The surface covered by this binder lies on thiamine diphosphokinase from a Marinimicrobia bacterium. It combines the target's N-terminal segment with nearby strands and loops, and offers hydrophobic side chains, several lysines and exposed backbone groups. The binder is a helical minibinder of 73 residues.

Target sequence: MKSLFKSPIVILVNGLFPTSPAPLEILENAGTVICTDGAINKLEKLDLIPHIIIGDLDSKDIHIEFKGLIVRDTNQYNTDLEKALGWAVMNNVKRLTILGATGLREDMTLANHYILFDYYDKIEIKMITDYHTISCHKGKQSFHSSPGKNISLFVKDYDTTVSTINLKYSLNKSLLDPSSRAISNESLTDNFEVDSSGPILVFKDHLES

Starting binder: SEQEELMEKFKDAADVVEEKTGDEQEAALEAFLQLAKDNGFSDEQVEDLKELMKKTKDANHIFFYVVQIVLNR

A model of the two together, with the target as the first chain:
């Protein structure tokens, strides 16, 4: 379905529910809220109603009367986040924000980061936690920022080269490994740029200065 | 497809509901319900839409419930 979704589009996953102002404001001002299995109970406590529920529905409270779109997906190979992202791609969603994807099970938190590597070239994603705005891209991308914000970079492949502009520890066609070598960089100005030969995760501290 | 065209009609009608207030919004809601009737929704389904509209004036919620009905009819 072309552009039938009112923006901003949010996927809420059943990790740690947002507690900081930034992700809460995004959730409360969303045009469309897609909720994965199990996360709907947390929205009910805030008197928020999702537009879409996606999952196999085995962790959902069975007496919830939901008047919206239910996408039942019993695929045993995909996580709930993958089901929601795959469905969004099939429905021509071009940009979305993921909330609640981190902070509980460490294995699921790690998996959700790897899922960003799987989808960066299919749909524009920001994964937002209480602490970070997390994105994945290949090639050149500019980011809004402010002086002193913490910036961390992670690659998936062993042959990725990275160049940066306006970061304290500059990279110039530097080879990065999948490692901790590029954490805790720092934005020097109101913007920075990351140019990467392969997919790269960018963690930006989203707390306001 | 015919289904995609129908969804666009409902989306357009929902946008009108969102844009209007007061008596004009109520008229837009009645037009939305008439669109449902004109496109084969049962009396029960139309009543369900009416009840949802009382609970929320968020046209986006109403739209996704229509999508649910159409896809599962």
């Amino acid at each position: 379905m072309k552009s039938l979704f009112k923006s901003p589009i949010v996927i809420l996953v059943n990790g740690l529910f947002p507690t900081s102002p930034a992700p809460l404001e995004i959730l409360e001002n969303a045009g469309t809220v897609i909720c994965t299995d199990g996360a709907i109970n947390k929205l009910e406590k805030l008197d928020l109603i999702p537009h879409i529920i996606i999952g196999d529905l085995d962790s959902k409270d069975i007496h919830i009367e939901f008047k919206g779109l239910i996408v039942r997906d019993t695929n045993q190979y995909n996580t709930d986040l993958e089901k929601a992202l795959g469905w969004a791609v099939m429905n021509n969603v071009k940009r979305l924000t993921i909330l609640g994807a981190t902070g509980l099970r460490e294995d699921m938190t790690l998996a959700n980061h790897y899922i960003l590597f799987d989808y960066y070239d299919k749909i524009e994603i920001k994964m937002i936690t209480d602490y970070h705005t997390i994105s994945c891209h290949k090639g050149k991308q500019s980011f809004h920022s402010s002086p002193g914000k913490n910036i961390s970079l992670f690659v998936k492949d062993y042959d990725t080269t990275v160049s940066t502009i306006n970061l304290k520890y500059s990279l110039n066609k530097s080879l990065l490994d999948p490692s901790s070598r590029a954490i805790s960089n720092e934005s020097l100005t109101d913007n920075f740029e990351v140019d990467s030969s392969g997919p790269i995760l960018v963690f930006k501290d989203h707390l306001e200065s | 497809s015919e289904q995609e065209e129908l969804m666009e009609k409902f989306k357009d009608a929902a946008d009108v509901v969102e844009e209007k207030t007061g008596d004009e919004q109520e008229a837009a809601l009645e037009a939305f319900l008439q669109l449902a009737k004109d496109n084969g929704f049962s009396d029960e389904q139309v009543e369900d839409l009416k009840e949802l509209m009382k609970k929320t004036k968020d046209a986006n919620h109403i739209f996704f419930y229509v999508v649910q009905i159409v896809l599962n009819r």

All structures and binding effects here are computed predictions, not measurements. Each mutant is built on and compared with the template, meaning the best design so far.

We begin with N60M and F63L, both in binder helix 4. The predicted verdict is greatly reduced binding. In the template, N60 hydrogen-bonds to target T32, H51 and the backbone of G31, while F63 rests against target L4. The mutant cannot be placed reliably on the target, so we have no new contacts to read and cannot divide the blame between the swaps. The template stays.

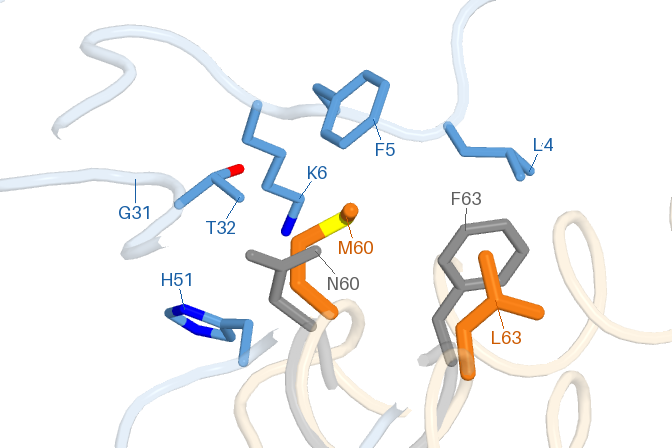
Binder swaps N60M and F63L, with old side chains in gray, new ones in orange, and target L4, F5, K6, G31, T32 and H51 in blue. Each close-up shows one of several predicted models, with close polar atoms joined by dashes; the discussion ignores those that don't recur across predictions.

The mutant with E8F in helix 1 and Q68N in helix 4 is a keeper, predicted to bind far better. Binder E8 only grazes target K2, whereas F8 lies against M1, K2 and L4, a patch whose nonpolar atoms plausibly suit a ring better than a carboxylate. N68 retains the glutamine's contact with target L69 and its hydrogen bond to the I70 backbone, and adds G68. Elsewhere, binder D48 and K55 pick up target K67 and I49, respectively. Both swaps enter the template, with the credit undivided.

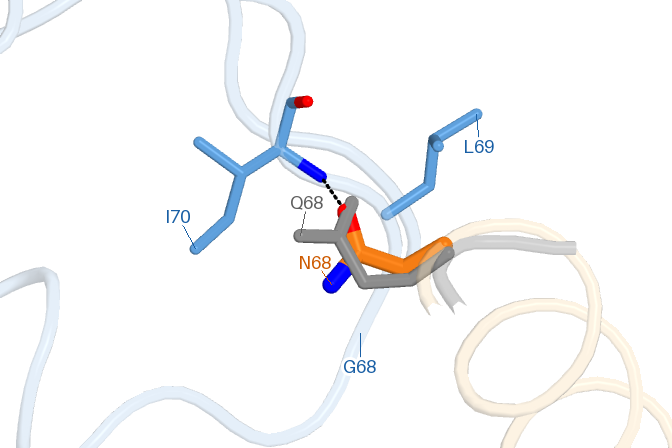
Binder swap Q68N beside target G68, L69 and I70.

With F8E and D12E in helix 1, the binder is predicted to hold the target far less well. Position 8 loses its packing on target M1, K2 and L4, and position 12 loses its salt bridge to K2 despite keeping its charge. Either loss could matter, as could the return of an acid near a hydrophobic patch. Neither swap is kept.

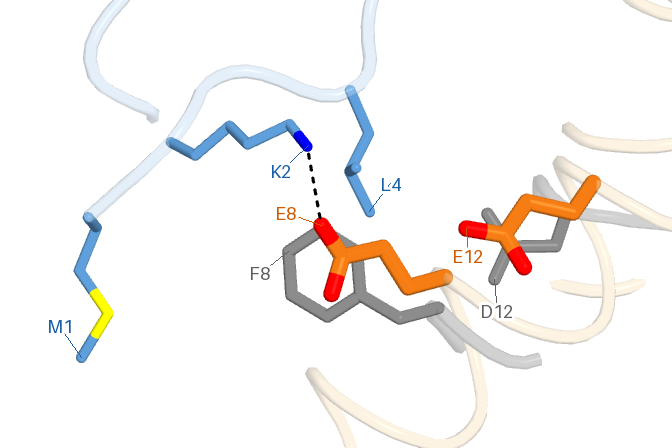
Binder swaps F8E and D12E with target M1, K2 and L4.

Now take D48E in helix 3 with N68T in helix 4. As I read the prediction, this is a large loss for binding. E48 forms a salt bridge with target K67, which looks attractive on paper. But T68 only brushes target G68, L69 and I70, and the backbone hydrogen bond is gone, perhaps because a short, branched threonine cannot reach. We discard the pair.

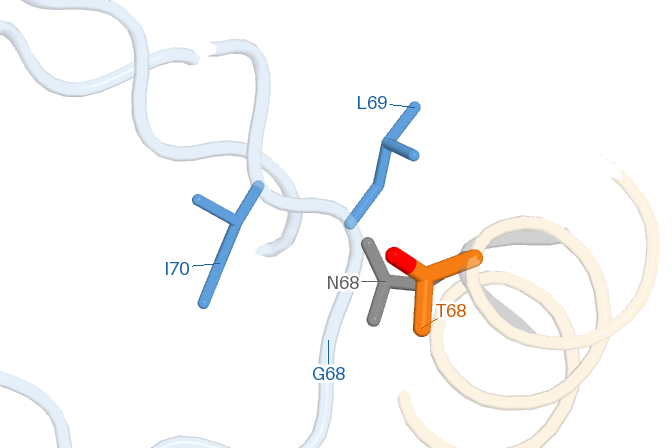
Binder swap N68T beside target G68, L69 and I70.

Once D15Y in helix 1 and H61M in helix 4 are introduced, binding is expected to fall far below that of the template. Binder H61 sits against target I49 and H51, while D15 has no stable partner in this template. The mutant has no trustworthy bound structure, so losing the histidine's fit is only one possible explanation. The template is unchanged.

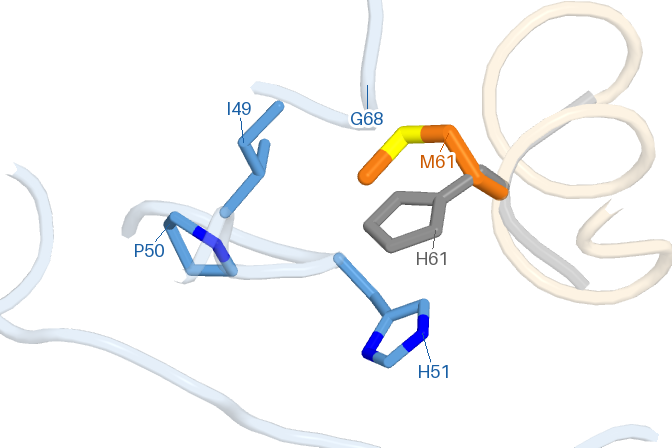
Binder swap H61M with target I49, P50, H51 and G68.

In the presence of V66A, in helix 4, predicted binding appears enhanced. Neither valine nor alanine makes a lasting contact with the target. Binder Y65 regains contact with target G68, while binder L52 and V67 lose target K67 and L69, respectively. Alanine favors helices and may let this one settle differently, but the contacts do not explain the gain. V66A joins the template.

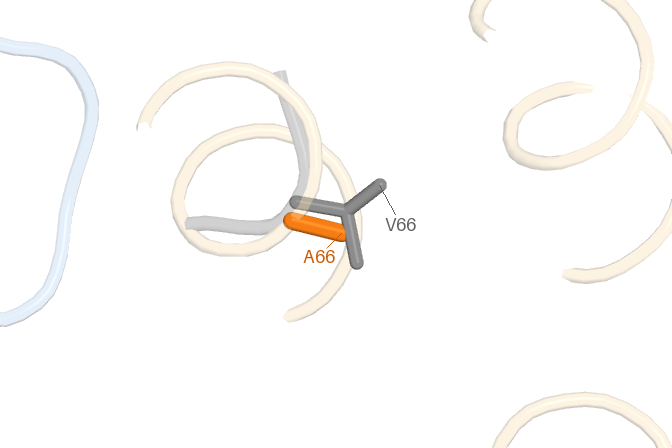
Binder swap V66A, with no target residue close enough to draw.

For D15E with E18R, both in helix 1, the computed verdict is reduced binding. In the current template, D15 forms a salt bridge with target K2, and E18 with K6. E15 loses its partner, R18 puts a positive charge beside K6, and binder D12 also lets go of K2. Poorer charge matching is the likely cost, and we keep the template.

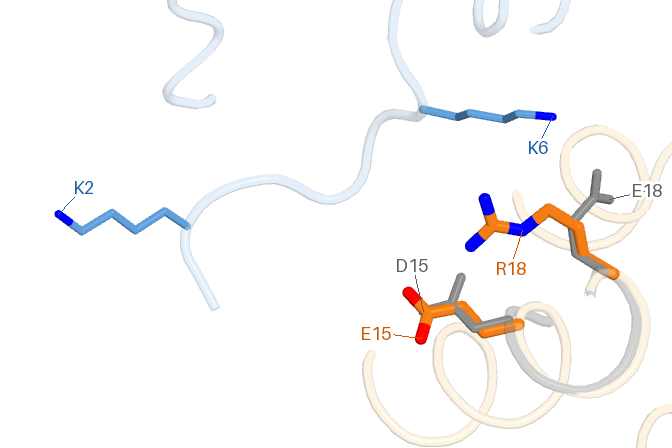
Binder swaps E18R and D15E near target K2 and K6.

The F8A and N60M mutant brings no predicted gain and no loss. A8 gives up the ring's contacts with target K2 and L4. M60 touches target K6 but lacks the hydrogen bonds to G31 and T32. New contacts may compensate, including a hydrogen bond from binder K11 to the backbone of target S3. Neither F8 nor N60 seems indispensable here, which casts suspicion on F63L in the first mutant, although that template was different. The swaps are not carried forward.

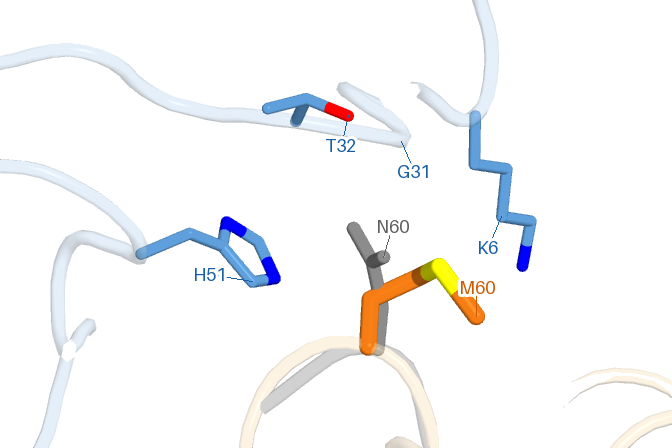
Binder swap N60M with target K6, G31, T32 and H51.

The D48Y mutant, changed only in helix 3, is predicted to bind far worse. Both aspartate and tyrosine lie against target K67, while binder Y65 loses target G68 and binder V67 gains L69. These small shifts hardly explain so large a drop. A small acid may simply suit the space beside the lysine better than a bulky neutral ring. D48 stays.

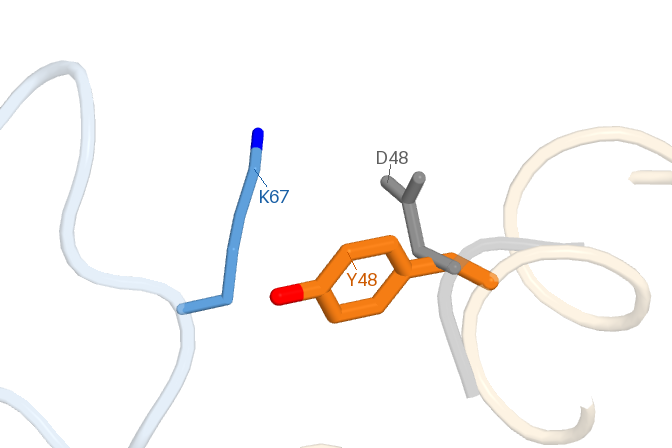
Binder swap D48Y beside target K67.

The way I see it, D12A in helix 1 is a non-event for predicted binding. Alanine removes a salt bridge to target K2, and binder F8 and D15 also lose touch with that lysine. Exposed salt bridges often contribute little because water competes for both charges, which may be the case here. The template retains D12.

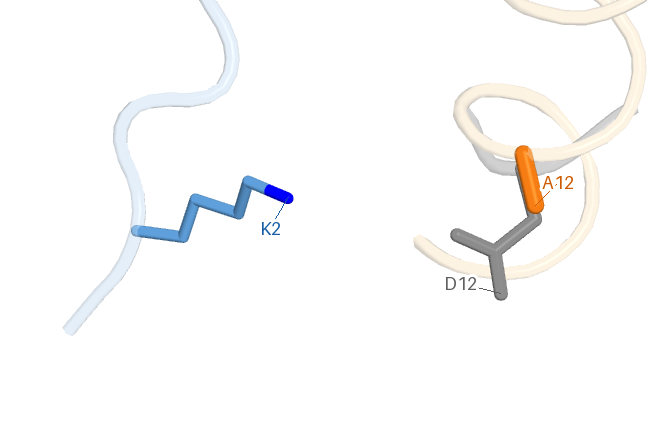
Binder swap D12A beside target K2.

With K20S in a binder loop, binding is expected to stay level with the template. Neither side chain engages the target steadily, so the position is probably peripheral. We leave the lysine in place.

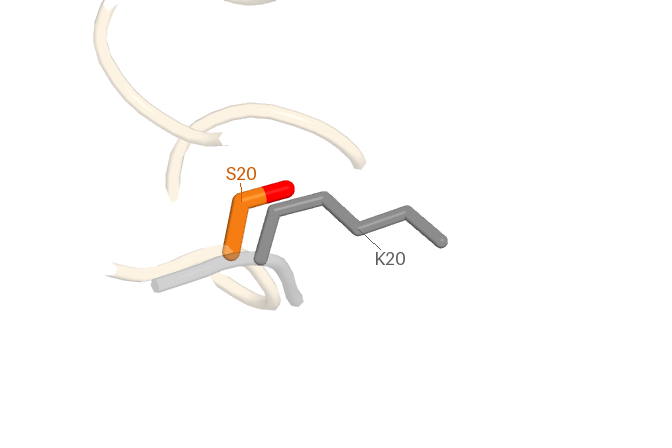
Binder swap K20S, with no target residue near enough to be shown.

In the presence of M7I in helix 1 and N68Q in helix 4, modelled binding appears stronger. M7 has no stable target contact in the template, whereas I7 rests on target L4. Q68 keeps the hydrogen bond to the target I70 backbone and adds packing against that residue, and binder V67 recovers target L69. Added nonpolar contact at either site could account for the gain. Both swaps enter the template.

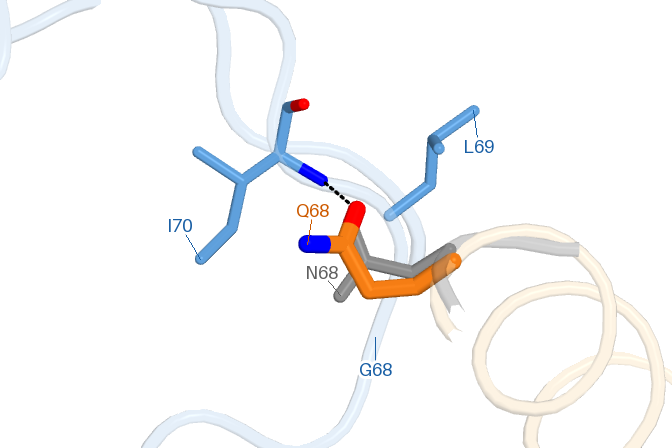
Binder swap N68Q beside target G68, L69 and I70.

The predicted verdict on D15Q with Q68S is sharply reduced binding. Q15 loses the salt bridge to target K2. S68 still touches target L69, but hydrogen-bonds to the backbone of G68 instead of I70. As with threonine, short reach may be the problem, although neither is tested alone. We set the pair aside.

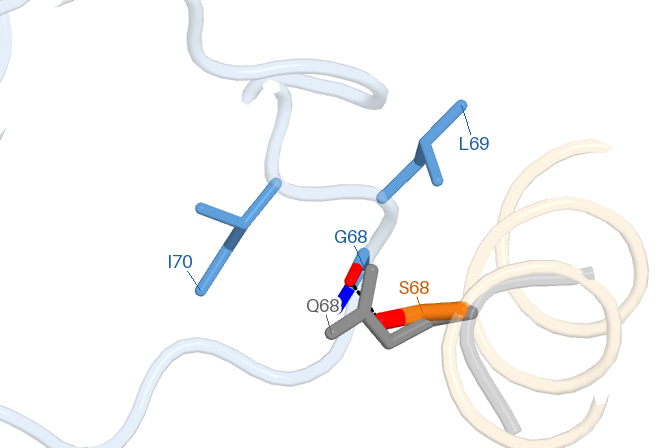
Binder swap Q68S beside target G68, L69 and I70.

The F8Y mutant comes out about even in predicted binding. F8 touches only target L4 in this template, while Y8 also reaches M1 and K2 and hydrogen-bonds to the K2 backbone. More contacts need not mean a better interface, perhaps especially at a chain end that is likely to be flexible. F8 remains.

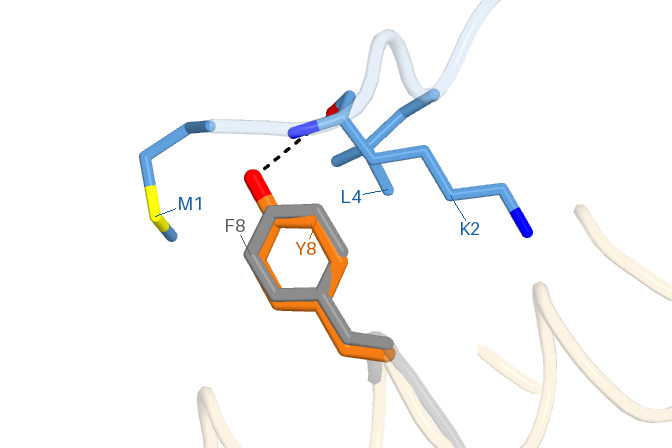
Binder swap F8Y with target M1, K2 and L4.

The mutant with K54R in helix 3 and Q68N in helix 4 is predicted to bind about as well as the template. Position 54 has no consistent target contact before or after. N68 gives up packing on target I70 but preserves the backbone hydrogen bond. Either amide seems to serve, hinting that E8F and M7I mattered more than their partner swaps at position 68, though no mutant isolates them. The template stands.

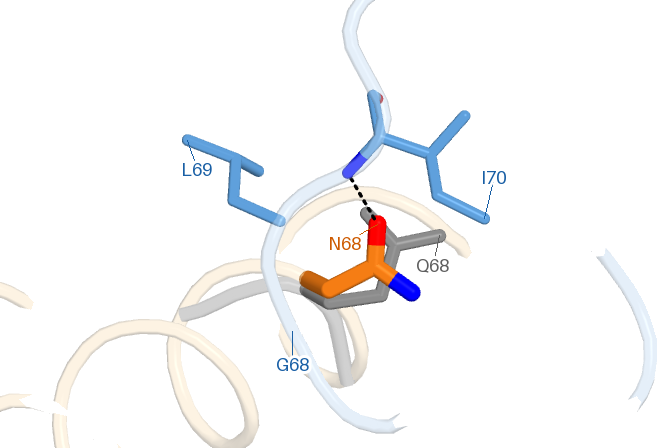
Binder swap Q68N with target G68, L69 and I70.

The best design carries M7I, E8F and V66A, with position 68 back at its original glutamine. It has a confidently modelled interface and is predicted to bind far better than the start.

Final binder: SEQEELIFKFKDAADVVEEKTGDEQEAALEAFLQLAKDNGFSDEQVEDLKELMKKTKDANHIFFYAVQIVLNR

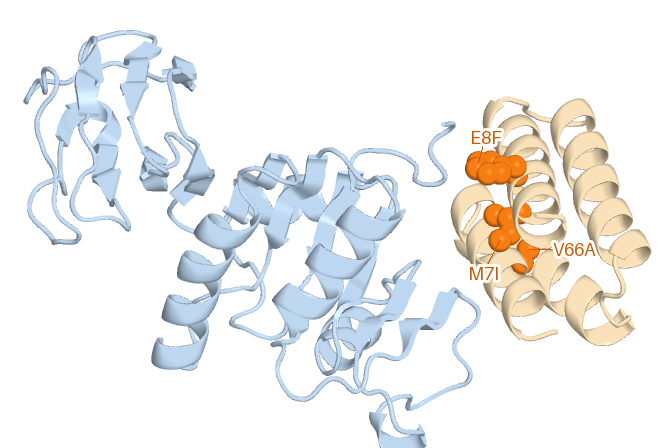
The whole final complex, with the target in pale blue, the binder in pale orange, and side chains that differ from the start as orange spheres.

What does this target want? The predictions favor hydrophobic cover for target L4, supplied by binder I7, F8 and F63. Position 8 also accepts tyrosine, and alanine in one pairing, but designs with glutamate there fare poorly. In helix 4, H61 meets target I49 and H51, and F64 spans F5, T32, H51, I52 and L69. F64 looks central, though it is never varied. At position 68, the predictions favor glutamine or asparagine, which reach the target I70 backbone, and at position 66 they favor alanine over valine.

Around this core, they favor acids facing the target's lysines: binder D15 near K2, E18 near K6 and, on the most direct evidence, D48 near K67. Binder D12 appears dispensable. The clearest thing to avoid is tyrosine at 48. On the weaker evidence of paired swaps, the predictions also discourage serine or threonine at 68, arginine at 18, and replacing D15, H61 or F63.